Nanobody design against a Holdemania glucosaminidase domain-containing protein

This site on the glucosaminidase domain-containing protein from Holdemania poses a mixed chemical problem. Its helices and loops present leucines and aromatic rings alongside glutamates and polar backbone, so a binder has to cover greasy surface while accommodating groups that prefer water.

Target sequence: MALLELAEEYSISPIYAVAVFVLESGWGSSSAWLAKHNPAGIRCGDRYCTYSTATDGLRRMFEIMADYYGNGLTTVAQQRSLWSEAEDTDLIVQLMEQLAEEKETWN

Starting nanobody (VHH): QLQLVESGGGLVQAGGSMRLSCAASGSIVGDIAGWHRQAPGKQRELVAAILFGVINYDDSVKGRFTISRDNTKNTVYLQMNSLKVEDTAVYYCARTVFGMSSSETYWGQGTQVTVSS

Numbering is sequential along each chain and follows no antibody scheme. All structures and binding effects here are computed, with nothing measured experimentally.

At the start, the binder's CDR1 touches target F21, V22, W27 and N107. CDR2 spans target W27 and the stretch from L95 to W106, while CDR3 meets target L3, V18, F21, W33 and L34. Each step mutates the binder's current lead and is compared with it. Mutations carry forward only when the step is favored.

1. G30L changes a CDR1 glycine with no steady contact, and M100E a CDR3 methionine that grazes target A2. The calculation favors the pair, making this the current lead. L30 packs against target L4 and W106, E100 only brushes target A2 and E5, and binder F98 gains backbone hydrogen bonds to target L3 and L4. Added hydrophobic cover plausibly helps, though neither mutation is tested alone.

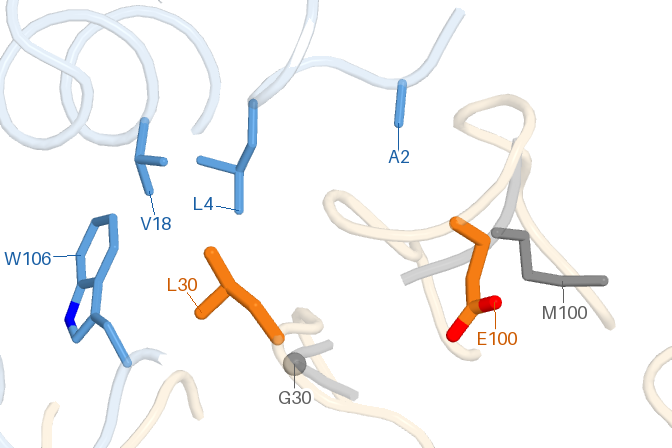
G30L and M100E near target A2, L4, V18 and W106, with old side chains gray, new ones orange and target residues blue. Only one of the repeated predictions is pictured each time, with dashes for its possible hydrogen bonds; only those that persist from model to model count as bonds in the text.

2. F52V and G53R alter CDR2, where F52 rests on target E102, T105 and W106 and G53 skims E102. This pair is favored and joins the current lead. V52 contacts target L99 and E102, R53 forms a salt bridge with that glutamate, and binder V54 reaches target L99. Charge pairing and a closer fit may both contribute.

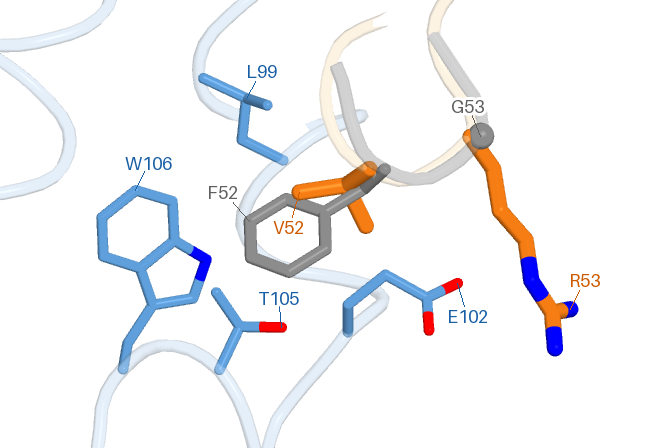
F52V and G53R beside target L99, E102, T105 and W106.

3. A49Y enlarges a CDR2 alanine lying on target W27, and T96Y a CDR3 threonine against target F21 and W33. The result is strongly disfavored. The tyrosines keep those partners and Y49 adds target S29, but binder L46 leaves that serine and binder F98 loses its hydrogen bond to target L3. The rings may wedge neighboring contacts apart.

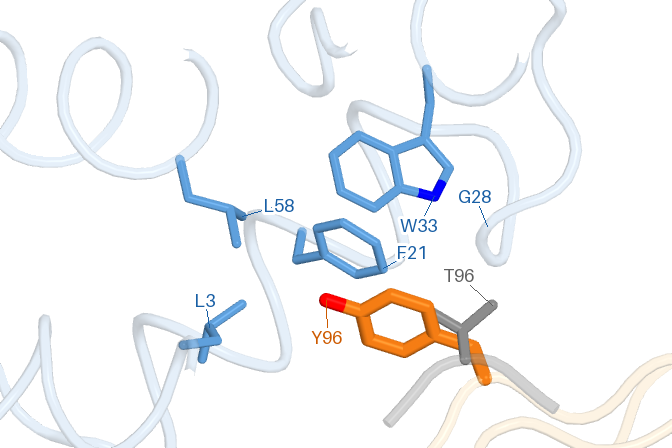
T96Y among target L3, F21, W33 and L58.

4. G99L and E100P replace CDR3 residues that lightly touch target A2 and, respectively, L4 and E5. The calculation strongly disfavors them. The new residues remain peripheral, and binder F98 loses its bond to target L3. Removing glycine and adding proline both restrict the backbone, which could distort the loop.

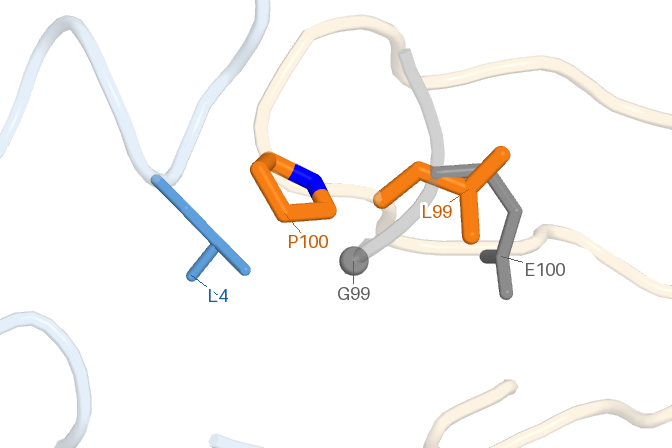
G99L and E100P near target L4, with the old binder laid onto the new pose.

5. I50A trims a CDR2 residue that grazes target W27. F98S removes a CDR3 ring packed against target L3, V18 and F21, at a position whose backbone bonds to L3 and L4. The variant is strongly disfavored, and no reliable bound arrangement emerges. Losing the ring's hydrophobic packing is a likely cause, although I50A may contribute.

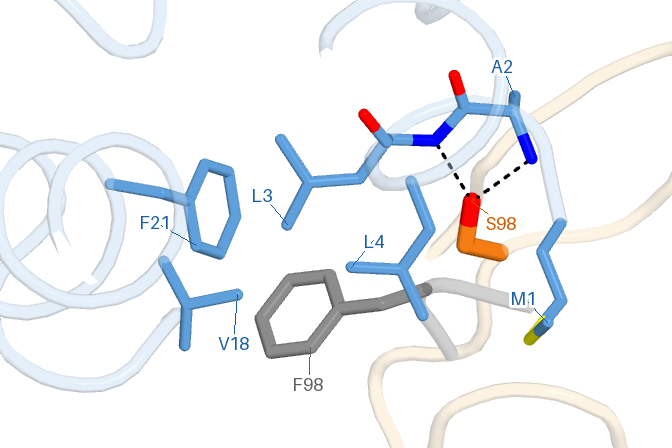
F98S with target M1, A2, L3, L4, V18 and F21.

6. S102M and E104M change CDR3 residues at the interface's edge, the first near target M1, A2 and T55, the second near target W33 and A54. The calculation disfavors this step. Neither methionine packs firmly, and binder F98 loses its backbone bonds. Hydrophobic side chains seem to gain little here.

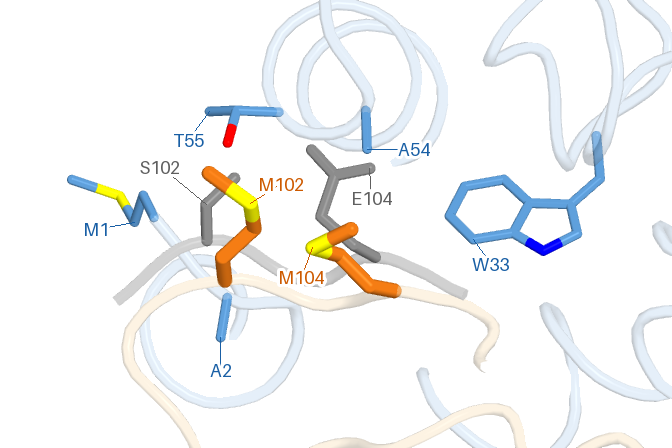
S102M and E104M near target M1, A2, W33, A54 and T55.

7. I32W enlarges the CDR1 residue seated on target F21, V22 and W27, while S101L replaces a CDR3 serine whose backbone bonds to target M1 and A2. Together they are strongly disfavored, and the binder cannot be placed with confidence. Tryptophan may fit poorly where isoleucine sat, but its effect cannot be separated from the leucine's.

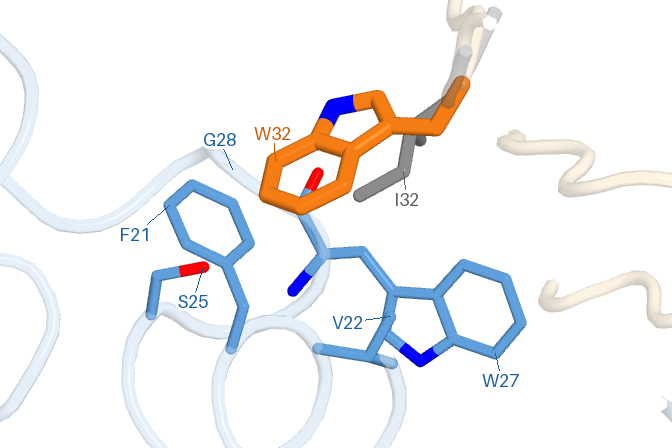
I32W by target F21, V22 and W27, with the variant laid onto the earlier design's pose.

8. L30I reshapes the CDR1 contact with target L4 and W106, and R53Y replaces the CDR2 partner of target E102. This combination is disfavored. I30 keeps only target W106, while Y53 lies against target E102 and T105 without a salt bridge. Either altered branching or the missing charge could account for it.

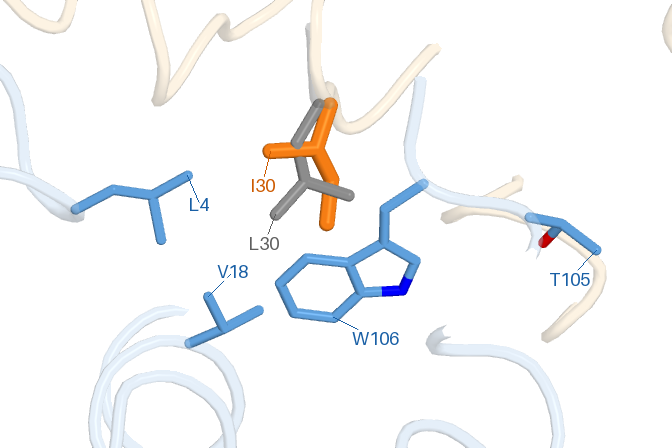
L30I near target L4, V18, T105 and W106.

9. V52L lengthens the CDR2 valine on target L99 and E102, and S102G removes a CDR3 side chain skimming target M1, A2 and T55. The calculation comes out strongly against them. L52 trades target L99 for W106, and binder F98 loses its backbone bonds. Leucine may shift CDR2, while glycine may loosen CDR3.

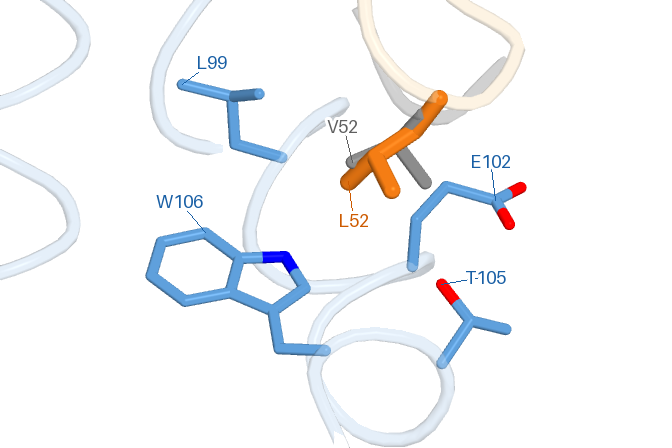
V52L beside target L99, E102, T105 and W106.

10. V54L extends a CDR2 valine nestled among target W27, L95, Q98 and L99, and comes with S102G at the edge of CDR3. The pair is strongly disfavored. L54 loses target L95, and binder S101 no longer bonds to target M1 and A2. A poorer fit for leucine, a slacker CDR3 or both could be responsible.

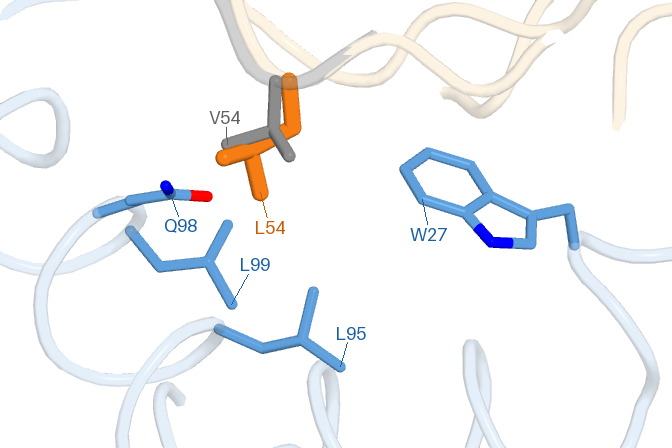
V54L among target W27, L95, Q98 and L99.

11. I55L and N56I change CDR2 neighbors that respectively graze and pack against target W27. The calculation strongly disfavors the change. I56 stays on the ring, L55 has no steady contact, and binder F98 loses its backbone bonds. The local contacts do not explain so large an effect.

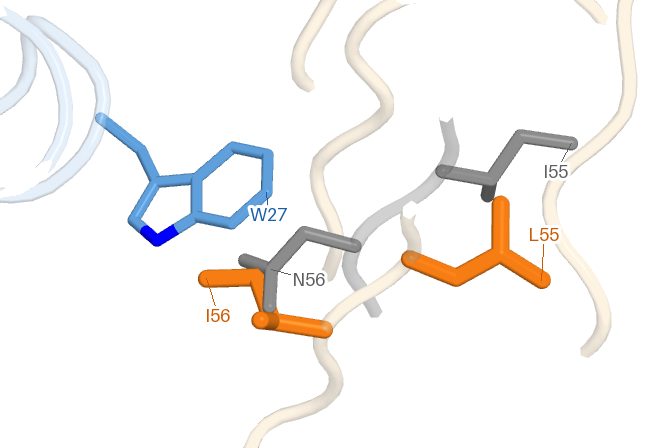
I55L and N56I beside target W27.

12. R53Y replaces the arginine paired with target E102, and G99T the CDR3 glycine close to target A2 and L4. This step is strongly disfavored. Y53 moves to target Q98 and T99 packs against target L4, while binder F98 loses its bond to target L3. Lost charge pairing may be compounded by a constrained CDR3 backbone.

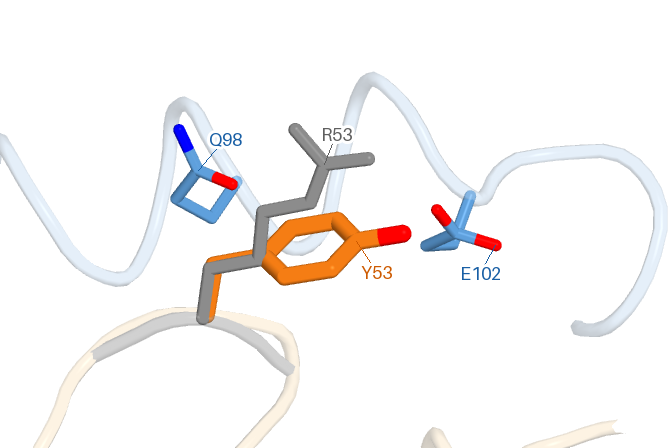
R53Y near target Q98 and E102, with the old binder laid onto the new pose.

13. I32H puts a polar ring at the CDR1 contact with target F21, V22 and W27. S103W replaces a CDR3 serine that touches target A2 and hydrogen-bonds to the backbone of M1 and L3. The variant is strongly disfavored, with no dependable pose. Both positions plausibly need their original shape and polarity, though either mutation could dominate.

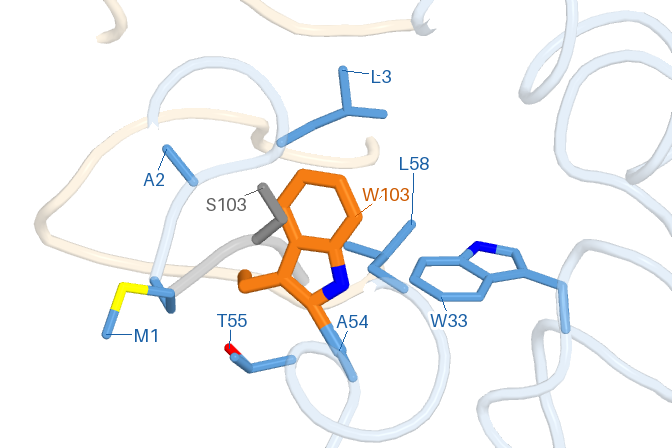
S103W with target M1, A2, L3, W33, A54, T55 and L58.

14. F98G removes the ring on target L3, V18 and F21, while G99Y adds one at the next position, which skims target A2 and L4. The calculation strongly disfavors the move. Y99 packs against target L4, P14, V18 and W106 and bonds to the L4 backbone, but binder positions 96 and 98 both leave target F21. The new contacts apparently cannot replace the old.

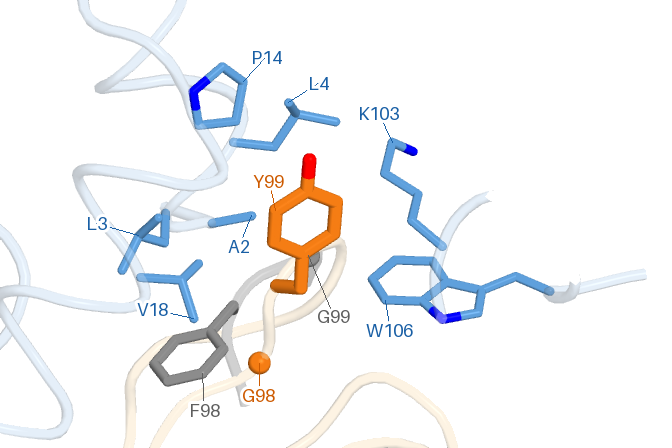
F98G and G99Y near target L3, L4, P14, V18 and W106.

15. N56K changes a CDR2 contact with target W27, and T96W the CDR3 threonine on target F21 and W33. They are strongly disfavored. Those contacts persist and W96 adds target L3, but backbone bonds from binder F98 to target L4 and binder S101 to target A2 disappear. As in step 3, bulk at position 96 may displace CDR3.

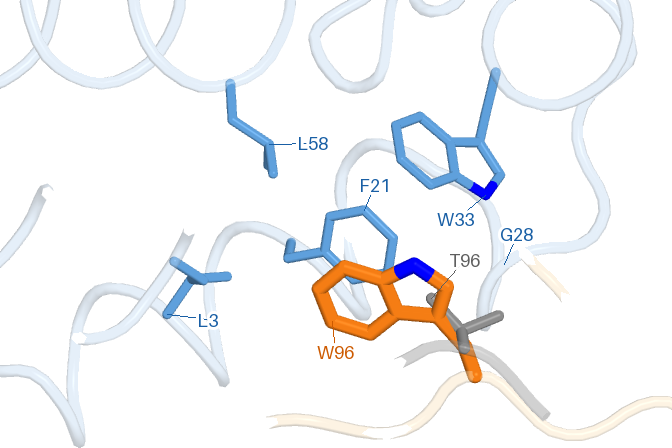
T96W among target L3, F21, W33 and L58.

16. L51V shortens a CDR2 leucine on target L99, and S102W enlarges the serine near target M1, A2 and T55. The calculation weighs heavily against this pair. V51 instead meets target V22, W27 and L95, W102 only grazes target A2, and binder F98 loses its backbone bonds. The changed partners suggest that the binder sits differently.

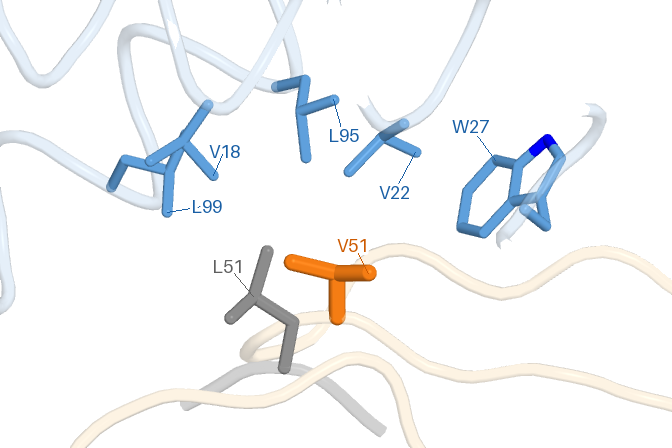
L51V with target V18, V22, W27, L95 and L99.

17. L51G strips away that same contact with target L99, while I55V shortens a CDR2 residue brushing target W27. The outcome is strongly unfavorable, and the binder's placement is uncertain. Lost packing and a more flexible CDR2 are possible causes.

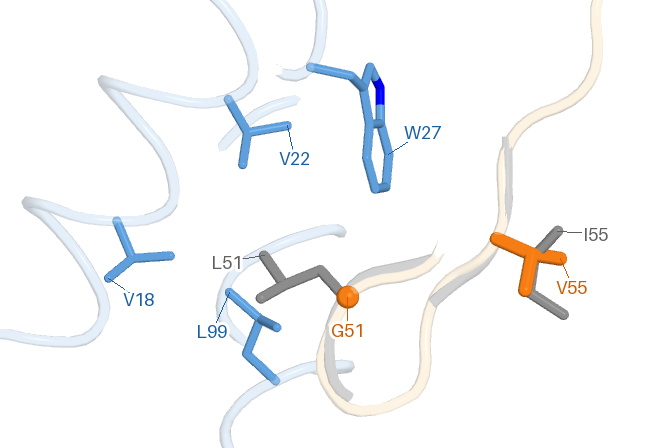
L51G and I55V near target V18, V22, W27 and L99, with the variant laid onto the earlier design's pose.

18. G99P replaces the glycine skimming target A2 and L4, and S103K the serine bonded to target M1 and L3. The calculation strongly disfavors them. P99 packs against target L4 and makes a backbone bond to M1, but K103 finds no steady partner. Lysine probably cannot reproduce serine's short-range bonding, and proline may reshape the loop.

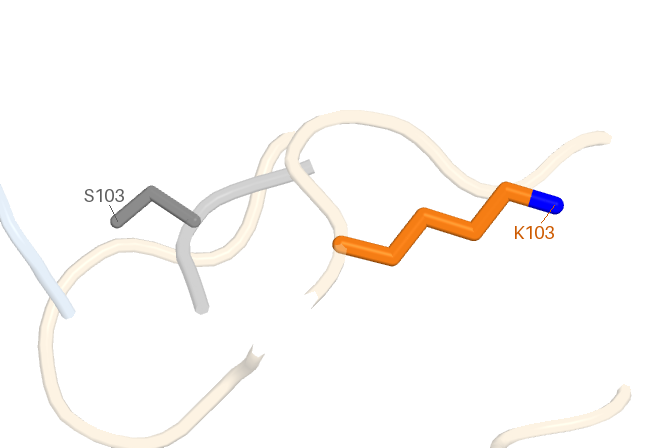
S103K with the old binder laid onto the new pose and no target residue close enough to draw.

19. V52L and R53L put leucines where valine touches target L99 and E102 and arginine pairs with that glutamate. This step is disfavored. L52 keeps only target E102, which L53 hardly reaches, and binder F98 loses its backbone bonds. As with tyrosine at position 53, the missing salt bridge is a likely cost.

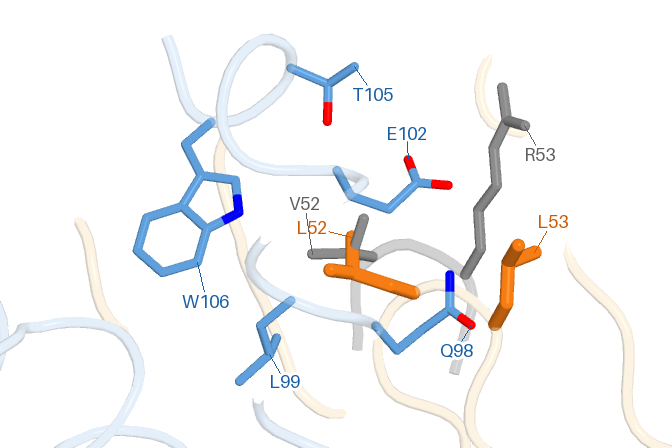
V52L and R53L beside target Q98, L99, E102, T105 and W106.

The best design overall is the lead from step 2, carrying G30L, F52V, G53R and M100E. The calculation strongly favors it over the start, and its interface is predicted with confidence.

Final sequence: QLQLVESGGGLVQAGGSMRLSCAASGSIVLDIAGWHRQAPGKQRELVAAILVRVINYDDSVKGRFTISRDNTKNTVYLQMNSLKVEDTAVYYCARTVFGESSSETYWGQGTQVTVSS

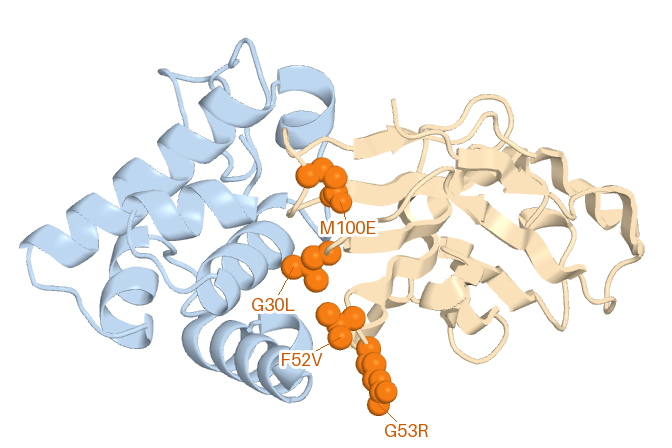
The final complex, with the target pale blue, the binder pale orange and side chains that differ from the start as orange spheres.

The predictions favor closely fitted hydrophobic side chains: binder L30 on target L4 and W106, binder I32 on target F21, V22 and W27, and binder F98 on target L3, V18 and F21. In CDR2 they favor L51 and the compact V52 and V54 around target L99, with a positive R53 facing target E102.

They also favor a CDR3 that hydrogen-bonds through F98, S101 and S103 to the backbone of target M1 to L4, with glycine at binder position 99 and small serines at 101 to 103. Many disfavored variants lose part of this pairing, even when mutated elsewhere.

Because the mutations come in pairs, preferences at single positions remain inferences. Within that limit, the predictions argue against large rings at binder positions 32, 49 and 96, bulk at 99 or 101 to 104, shortening L51, lengthening V52 or V54, and removing the F98 ring or the R53 charge.